# Substitutions in a nanobody against MoxX

A phenylalanine on a helix, with a methionine beside it and several arginines nearby, marks this site on MoxX, the methanol utilization control regulatory protein of Paracoccus denitrificans. The binder is a 123-residue nanobody. All structures and binding outcomes here come from computation, not measurement.

Target sequence: MQAALKLQSDDARPLQILIVDDHPVVAEGWGRIIRTKTACEIASAPSASEGWRAWRQARPDLMVVDLSIGRNKIAGIRLIERLRRVDPDLPILVFTMHRSPVLARRALMFGANGIINKDSPPAEICAAFTEVARGGNYVDSRLAMQIALLNVSRPGTSAPRLTGREEEILGMITEGMSYRDIADRACISYKTVSNVSLVLKDKLGAANLADLVVKGIRYFEGD

Starting nanobody: EVQLLESGGGLVQPGGSLRLSCAASGFTSRYPLDSWVRQAPGKGPEWVSGIIGPSGFIYYADSVKGRFTISRDNSKNTLYLQMNSLRAEDTAVYYCARQEYRSDNIFGAKDYRGQGTLVTVSS

This is the structural model for those sequences.
């Protein structure tokens, strides 16, 4: 059975859209673009945890999820995984500034229906929204090609085994956050961040923080 | 414990058709990447097609688009590749491949590949 929304119903109530992004202007921009096509009501949530609560409370017709919420590269992907665990049919569109085909592939793996870059033209944003809202999939052709190339060029070598906490902290390190900022953002002690950073340097073979940033970027891009 | 088993290969004339199957067993991940990869004699591996995630996003290599169709039967845990309008350059060993992820490590994927099934397109 199709659970996707129909855009072209004469009797359709306004679509309920929830946008999870820590930048308030994103919801405003979406509203201007999408209302040219259909009646909709747009709510926003500034974090993954608030996005989860808002989804539970309102059960919107479509979710727009930023992958890197609060400069955390994996927050959006974890939210998608959590949502898909409960609702297999929810339309989920990723709206991201990142050009990582590895992150895009993982978002699709965990249940996203489409991916669009934040700097895409408004017409392309409308096309992505329209396709996902009616139960389809959307990935722009350049990104789709980059994802396909990952399938061929994957080496047989194993990636370092990081815990979920280690991946999260590494993500914030690669975004240029200080250990203090990471500690505050993740609600953990500075000492914990420092200790995890030492473990990360060891696991990735990094000589110093600068090298850890480089190796962390490679980790998230699938090198 | 984990097994991917391809079948359906064989000898076929140009313009003919074959249907490949891949039976998967022993996997615990809910979020598989299922794909077909081929390797022609003397060449490196070339991806052919894939299905990503529960939404079922499908990719095809340009060289097979319009001729090959990938599908998945989740109740049988089986991946298919319908190959039509076969050409001599489609001659290769075809492997099904699956990437499995752990819930506590999004980026620490394990790659699995079957033994392959030979497709020969020859007059």
């Amino acid at each position: 059975m199709q659970a996707a929304l129909k855009l072209q119903s004469d009797d359709a109530r306004p679509l309920q859209i929830l946008i999870v992004d820590d930048h308030p202007v994103v919801a405003e921009g979406w509203g201007r673009i999408i209302r040219t096509k259909t009646a909709c009501e747009i709510a926003s949530a500034p974090s993954a945890s608030e996005g989860w609560r808002a989804w539970r409370q309102a059960r919107p017709d479509l979710m727009v999820v930023d992958l890197s919420i609060g400069r955390n590269k994996i927050a959006g992907i974890r939210l998608i995984e959590r949502l898909r665990r409960v609702d297999p049919d929810l339309p989920i569109l990723v709206f991201t500034m990142h050009r990582s085909p590895v992150l895009a592939r993982r978002a699709l793996m965990f249940g996203a229906n489409g991916i669009i870059n934040k700097d895409s033209p408004p017409a392309e944003i409308c096309a992505a929204f329209t396709e996902v809202a009616r139960g389809g999939n959307y990935v722009d052709s350049r990104l789709a090609m980059q994802i396909a190339l990952l399938n061929v060029s994957r080496p047989g070598t194993s990636a370092p085994r990081l815990t979920g906490r280690e991946e999260e902290i590494l993500g914030m390190i690669t975004e240029g956050m200080s250990y203090r900022d990471i500690a505050d953002r993740a609600c953990i002690s500075y000492k914990t961040v420092s200790n995890v950073s030492l473990v990360l340097k060891d696991k990735l073979g990094a000589a110093n923080l600068a090298d850890l940033v480089v190796k962390g970027i490679r980790y998230f891009e699938g090198d | 414990e984990v097994q991917l088993l391809e079948s359906g290969g064989g000898l076929v004339q140009p313009g003919g058709s074959l249907r490949l199957s891949c039976a998967a067993s022993g996997f615990t991940s809910r979020y598989p990447l299922d794909s077909w990869v081929r390797q022609a004699p003397g060449k490196g591996p070339e991806w052919v097609s894939g299905i990503i995630g529960p939404s079922g996003f499908i990719y095809y290599a340009d060289s097979v688009k319009g001729r090959f169709t990938i599908s998945r039967d989740n109740s049988k845990n089986t991946l298919y590749l319908q190959m039509n309008s076969l050409r001599a350059e489609d001659t290769a060993v075809y492997y099904c491949a699956r990437q499995e992820y752990r819930s506590d490590n999004i980026f620490g994927a394990k790659d699995y590949r079957g033994q392959g099934t030979l497709v020969t397109v020859s007059s």

Numbering is sequential along each chain, not by an antibody scheme. Substitutions are always in the binder. Each variant is built on and compared with the reference, the best design so far.

## Variant 1: p.Asp111Ser

In this binder, p.Asp111Ser reduces predicted binding. Asp111 in CDR3 forms a salt bridge with target Arg154, which neutral serine cannot do. That is a plausible cause, though the variant's pose is too uncertain to confirm it. The starting design remains the reference.

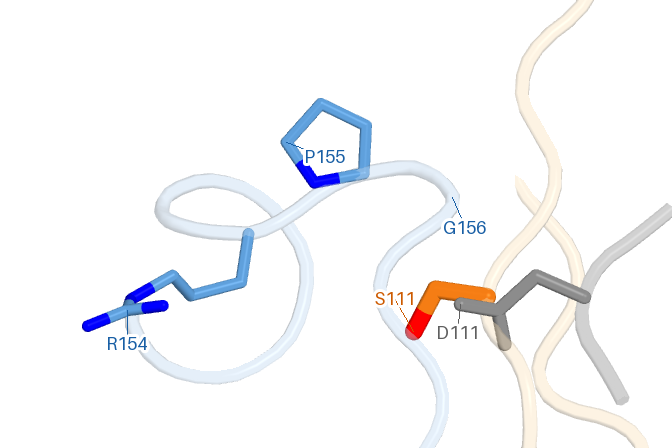
Close-up of p.Asp111Ser, with the old side chain gray, the new one orange, and target Arg154, Pro155 and Gly156 blue. These views use one predicted model apiece and draw its polar contacts as dashes; only those that persist from model to model count as bonds in the text.

## Variant 2: p.Tyr31Trp, p.Gln99Glu, p.Asp104Ile and p.Phe107Gly

Combining p.Tyr31Trp, p.Gln99Glu, p.Asp104Ile and p.Phe107Gly appears to improve modelled binding. In CDR1, Trp31 keeps the tyrosine's contacts with target Glu81, Met109 and Phe110 and adds Arg85. In CDR3, Glu99 turns glancing contacts into salt bridges with target Arg105 and Arg161.

Binder Asp104 offers only a backbone hydrogen bond to target Gly164, whereas Ile104 also nestles against target Ile74, Ile77, Arg78, Glu81 and Phe110. Binder Gly107 gives up the phenylalanine's extensive packing, and the pose shifts. No substitution can take sole credit, and all four enter the reference.

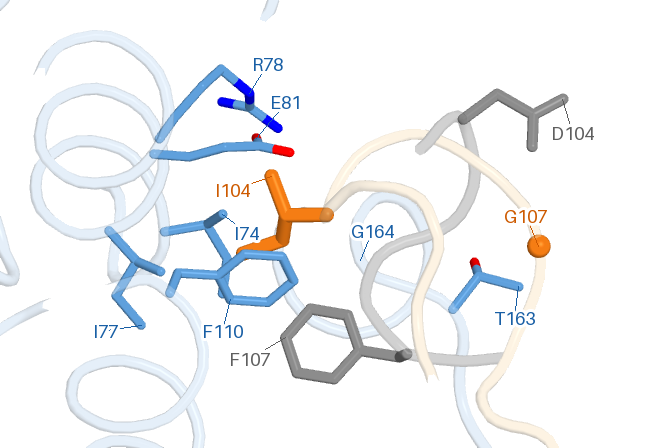
p.Asp104Ile and p.Phe107Gly near target Ile74, Ile77, Phe110 and Thr163, with the old binder laid onto the new pose.

## Variant 3: p.Ile104Glu

With p.Ile104Glu, predicted binding weakens sharply. No reliable pose emerges, so the explanation is an inference: a carboxylate is a poor replacement for isoleucine on a largely nonpolar patch beside target Glu81. Ile104 stays.

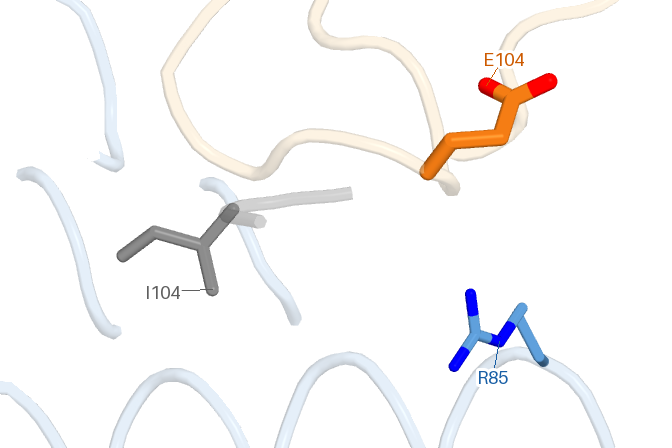
p.Ile104Glu and target Arg85, with the old binder superimposed on the new pose.

## Variant 4: p.Ser55Asn

The binder with p.Ser55Asn is expected to bind about as avidly as the reference. Ser55 in CDR2 hydrogen-bonds to the backbone of target Ala112. Asparagine keeps that bond and adds others to target Gly111 and Asn137, but losses elsewhere, including binder Leu33 against target Met109, may offset them. Ser55 is retained.

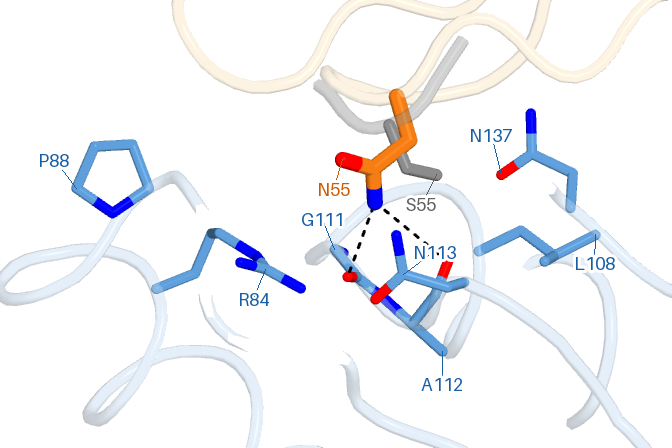
p.Ser55Asn beside target Gly111, Ala112, Asn113 and Asn137.

## Variant 5: p.Trp31Tyr, p.Ile104Glu, p.Gly107Pro and p.Lys110Ser

Under p.Trp31Tyr, p.Ile104Glu, p.Gly107Pro and p.Lys110Ser, the interface is predicted to become much weaker. In the reference, binder Trp31 and Ile104 both lean on target Glu81 and Phe110, while CDR3 residues Gly107 and Lys110 make little contact. Lost packing is a reasonable suspect, but the new pose is unreliable and the effects cannot be separated. None is kept.

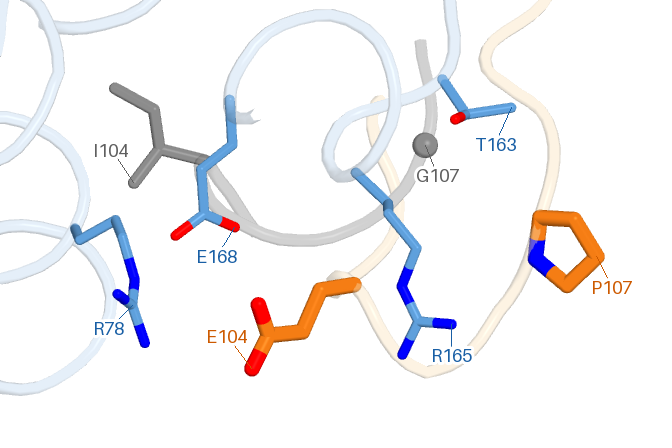
p.Ile104Glu and p.Gly107Pro with target Arg78, Thr163, Arg165 and Glu168, the old binder overlaid on the new pose.

## Variant 6: p.Asp111Ser

Carrying p.Asp111Ser, the modelled complex appears less stable than the reference. In this background, binder Asp111 pairs with target Arg161. Serine merely grazes that arginine and target Arg154 to Gly156, suggesting that the charge is what matters. Asp111 stays.

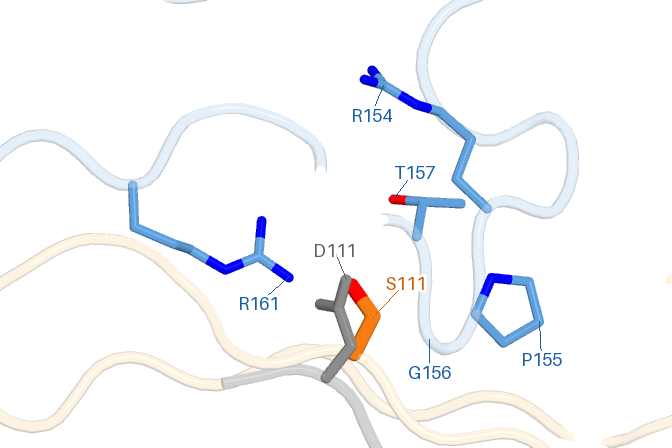
p.Asp111Ser near target Arg154, Pro155 and Arg161.

## Variant 7: p.Ile104Thr

In this binder, p.Ile104Thr greatly reduces predicted binding. Threonine still touches target Arg78, Glu81 and Phe110, and even adds a hydrogen bond to Glu81, but it no longer reaches Ile74 or Ile77. Binder Trp31 loses packing too. The polar bond apparently cannot pay for the missing hydrophobic contact, and the reference is unchanged.

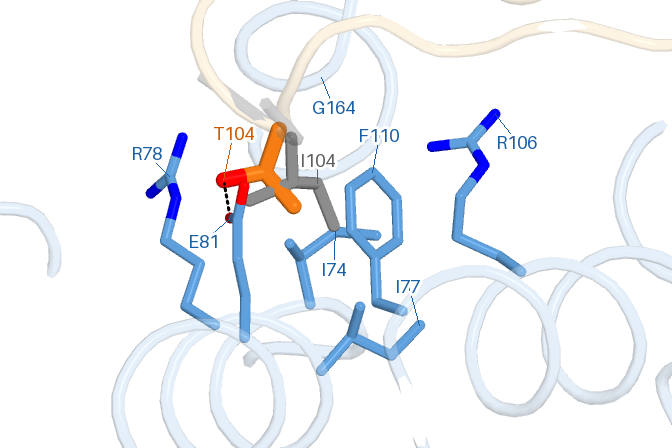
p.Ile104Thr among target Ile74, Ile77, Arg78, Glu81 and Phe110.

## Variant 8: p.Phe57Met

The p.Phe57Met substitution appears to impair computed binding. Phe57 in CDR2 covers target Leu108, Asn137, Val139 and Ala144, and methionine reaches all but Ala144. A broad, rigid ring probably suits this mostly nonpolar surface better than a flexible chain. Phe57 is kept.

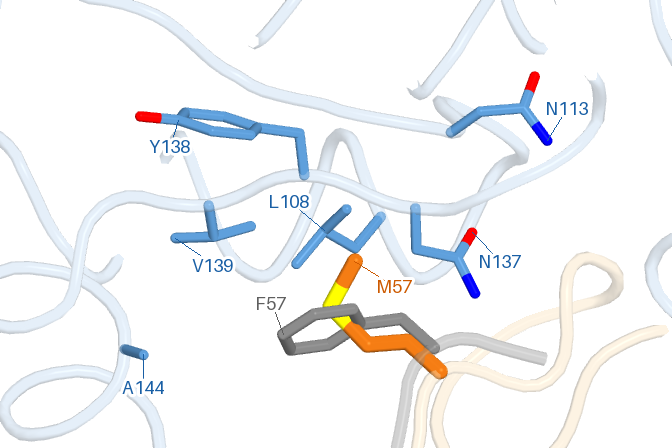
p.Phe57Met with target Leu108, Asn137, Val139 and Ala144.

## Variant 9: p.Ser103Arg

The binder with p.Ser103Arg is expected to bind less avidly than the reference. Ser103 in CDR3 only brushes target Glu81, Arg85 and Phe110. Arginine puts a positive charge close to target Arg85, and binder Trp31 loses its packing there. Repulsion and crowding may both contribute. Ser103 stays.

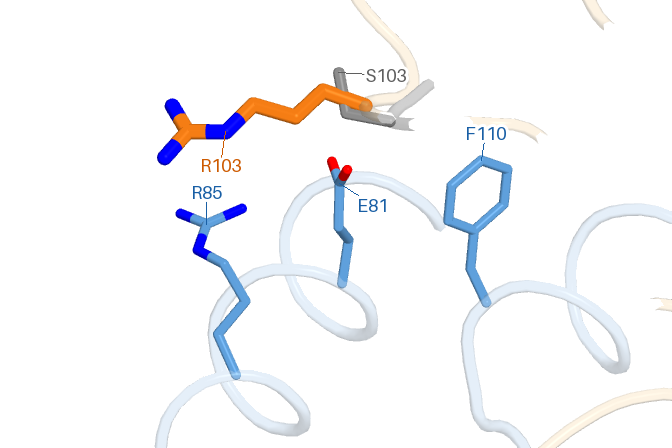
p.Ser103Arg near target Glu81, Arg85 and Phe110.

## Variant 10: p.Gly108Glu

Under p.Gly108Glu, the predicted interface becomes neither stronger nor weaker. Gly108 in CDR3 hardly meets the target. Glutamate lies against target Arg161 and forms a salt bridge with Lys203, but also approaches the acidic Glu166, so attraction and repulsion may cancel. The reference keeps glycine.

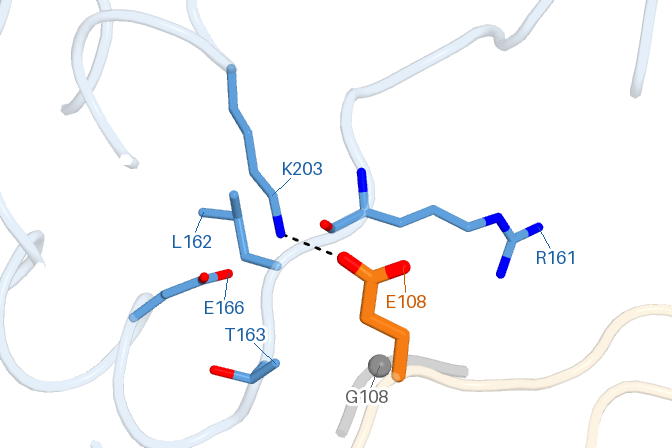
p.Gly108Glu with target Arg161, Glu166 and Lys203.

## Variant 11: p.Leu33Asp

Carrying p.Leu33Asp, the modelled complex appears more stable than the reference. Leu33 in CDR1 rests against target Arg105 and Met109. Aspartate preserves the methionine contact and forms a salt bridge with the arginine, the likely source of the gain. Asp33 joins the reference.

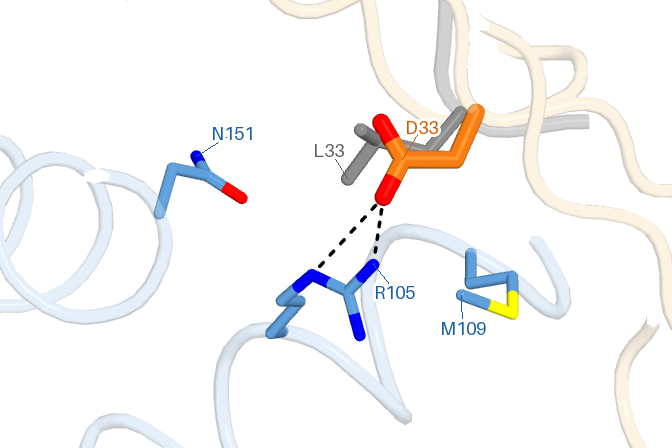
p.Leu33Asp beside target Arg105, Met109 and Asn151.

## Variant 12: p.Trp31Gln

In this binder, p.Trp31Gln severely reduces predicted binding. The indole spreads across target Glu81, Arg84, Arg85 and Phe110, while glutamine holds no lasting contact. Long charged side chains offer hydrocarbon stems to pack against, and a flexible, polar glutamine seems unable to use them. Trp31 stays.

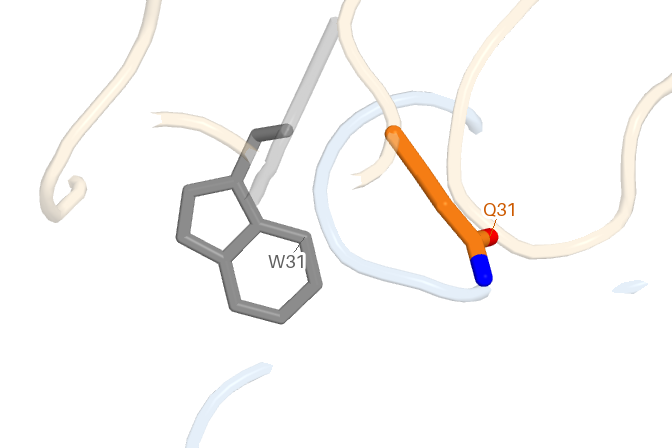
p.Trp31Gln with the old binder laid onto the new pose and no target residue close enough to draw.

## Variant 13: p.Ser55Gly

The p.Ser55Gly substitution appears to have no real effect on computed binding. Glycine loses serine's hydrogen bonds to target Ala112 and Asn113 but keeps the backbone bond to Asn137. Those side-chain bonds may be worth little because they replace bonds to water. The reference keeps Ser55.

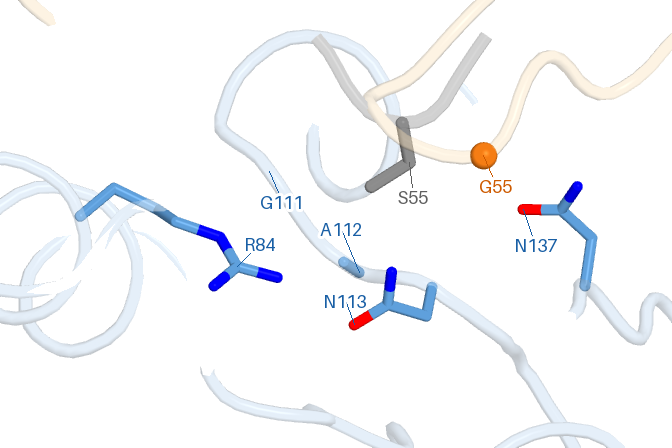
p.Ser55Gly near target Ala112, Asn113 and Asn137.

## Variant 14: p.Pro32Tyr

With p.Pro32Tyr, predicted binding improves. Pro32 in CDR1 has no persistent target contact and tyrosine only skims target Met109, so direct contacts do not explain the result. Removing proline may let the loop and binder settle differently: framework Trp47 gains contact with target Arg154, and binder Tyr59 and Ala61 with target Val152. Tyr32 is carried forward.

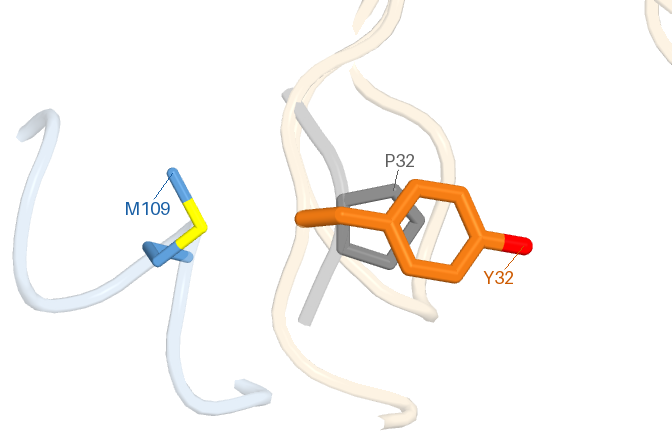
p.Pro32Tyr next to target Met109.

## Variant 15: p.Trp31Tyr, p.Ser55Gly, p.Ile104Asp and p.Ala109Pro

The binder with p.Trp31Tyr, p.Ser55Gly, p.Ile104Asp and p.Ala109Pro is expected to bind far less avidly than the reference. Binder Tyr31 lacks tryptophan's contacts with target Arg84 and Arg85, binder Gly55 retains only its bond to target Asn137, and binder Asp104 leaves the isoleucine's patch. Pro109 in CDR3 gains packing against target Arg161. The losses at binder positions 31 and 104 probably dominate, though this variant isolates neither. All four are dropped.

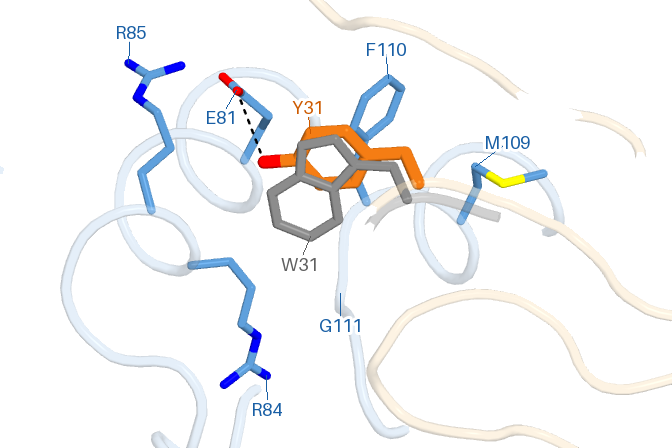
p.Trp31Tyr with target Glu81, Arg84, Arg85 and Phe110.

## Variant 16: p.Trp31Tyr

Under p.Trp31Tyr alone, the predicted interface becomes weaker. Tyrosine still lies against target Glu81 and Phe110, but loses the hydrogen bond to Glu81 and the packing with Arg84 and Arg85. It seems to give up part of the indole's footprint without finding a new partner. The drop is smaller than in variant 15, suggesting that the other substitutions there add to the cost. Trp31 is retained.

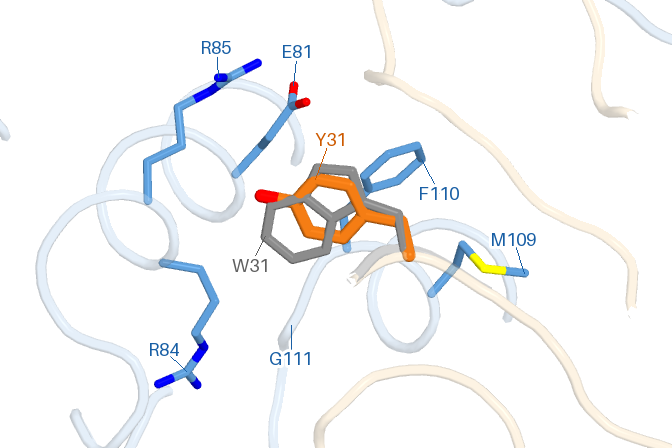
p.Trp31Tyr among target Glu81, Arg84, Arg85, Met109 and Phe110.

## Variant 17: p.Gly56His

Carrying p.Gly56His, the modelled complex appears less stable than the reference. Either residue at this CDR2 position only grazes target Asn137, so its own contacts offer no explanation. Glycine may allow a backbone shape that histidine strains. Gly56 stays.

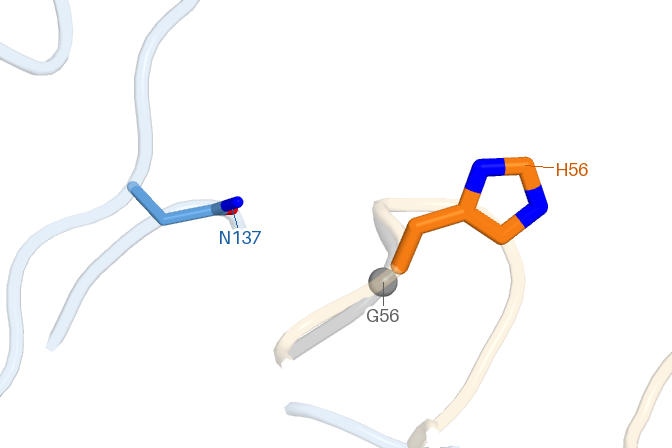
p.Gly56His beside target Asn137.

## Variant 18: p.Trp31Tyr, p.Asp33Glu, p.Ser55Asn and p.Ile104Glu

In this binder, combining p.Trp31Tyr, p.Asp33Glu, p.Ser55Asn and p.Ile104Glu does not appreciably alter predicted binding. Binder Tyr31 again covers only target Glu81 and Phe110. Binder Glu33 keeps the salt bridge to target Arg105 but loses the one to Arg154. Binder Asn55 preserves most of serine's hydrogen bonds, while Glu104 makes no stable contact.

This is surprising, since p.Trp31Tyr and p.Ile104Glu each do harm alone, the latter in an earlier reference. New contacts appear elsewhere, such as binder Arg30 against target Arg84, but they do not clearly explain the tolerance. A substitution's cost can evidently depend on its background. The reference is unchanged.

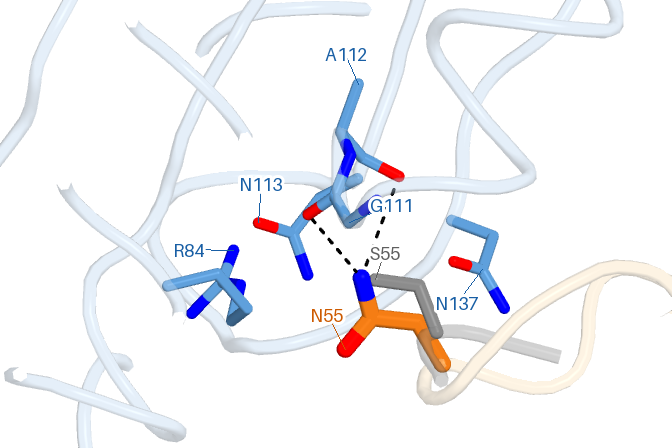
p.Ser55Asn with target Gly111, Ala112, Asn113 and Asn137.

## Variant 19: p.Trp31Ile

The p.Trp31Ile substitution appears to leave computed binding about the same. Isoleucine gives up the hydrogen bond to target Glu81 and the contacts with Arg84 and Arg85, but packs against Met109 as well as Glu81 and Phe110. Well-placed nonpolar surface therefore seems to matter more here than size or aromaticity. The reference keeps Trp31.

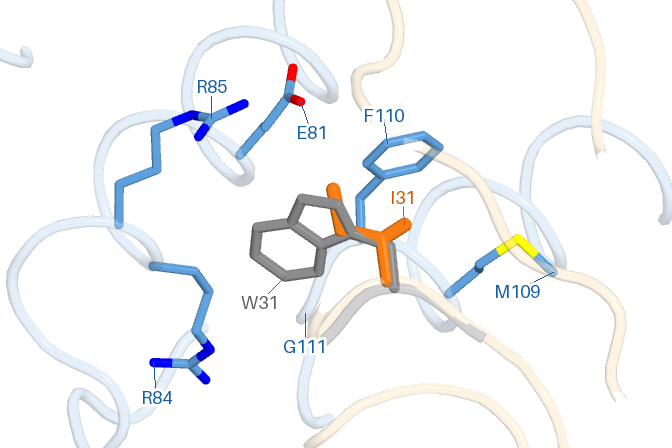
p.Trp31Ile near target Glu81, Arg84, Arg85, Met109 and Phe110.

## The final design and what MoxX wants

The best design overall is variant 14, which is predicted to bind far better than the start and has a confidently modelled interface. It carries p.Tyr31Trp, p.Pro32Tyr, p.Leu33Asp, p.Gln99Glu, p.Asp104Ile and p.Phe107Gly.

Final sequence: EVQLLESGGGLVQPGGSLRLSCAASGFTSRWYDDSWVRQAPGKGPEWVSGIIGPSGFIYYADSVKGRFTISRDNSKNTLYLQMNSLRAEDTAVYYCAREEYRSINIGGAKDYRGQGTLVTVSS

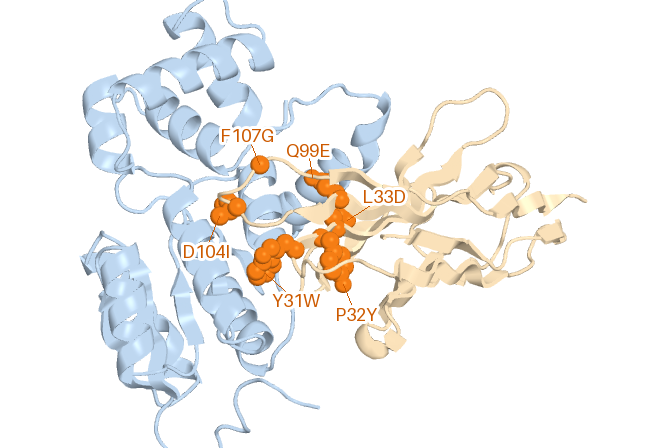
The whole final complex, with the target pale blue, the binder pale orange and the side chains that differ from the start as orange spheres.

The predictions favor hydrophobic packing around target Phe110. Isoleucine suits binder position 104, where it reaches target Ile74 and Ile77, and either tryptophan or isoleucine suits position 31. On the patch formed by target Leu108, Val139 and Ala144, phenylalanine is preferred to methionine at binder position 57.

They also favor acidic side chains facing target Arg105, Arg154 and Arg161. Binder Asp33 and Asp111 each have support from single substitutions, while Glu99 bridges all three arginines but is never tested alone. Binder Tyr32 and Gly56 are preferred despite little contact, possibly for loop shape. Position 55 accepts serine, asparagine or glycine, and position 108 glycine or glutamate.

The predictions argue against glutamine or tyrosine at binder position 31, arginine at 103 near target Arg85, and removing the charge at binder position 111. Polar or acidic residues at 104 are also best avoided, although one combination tolerates glutamate there.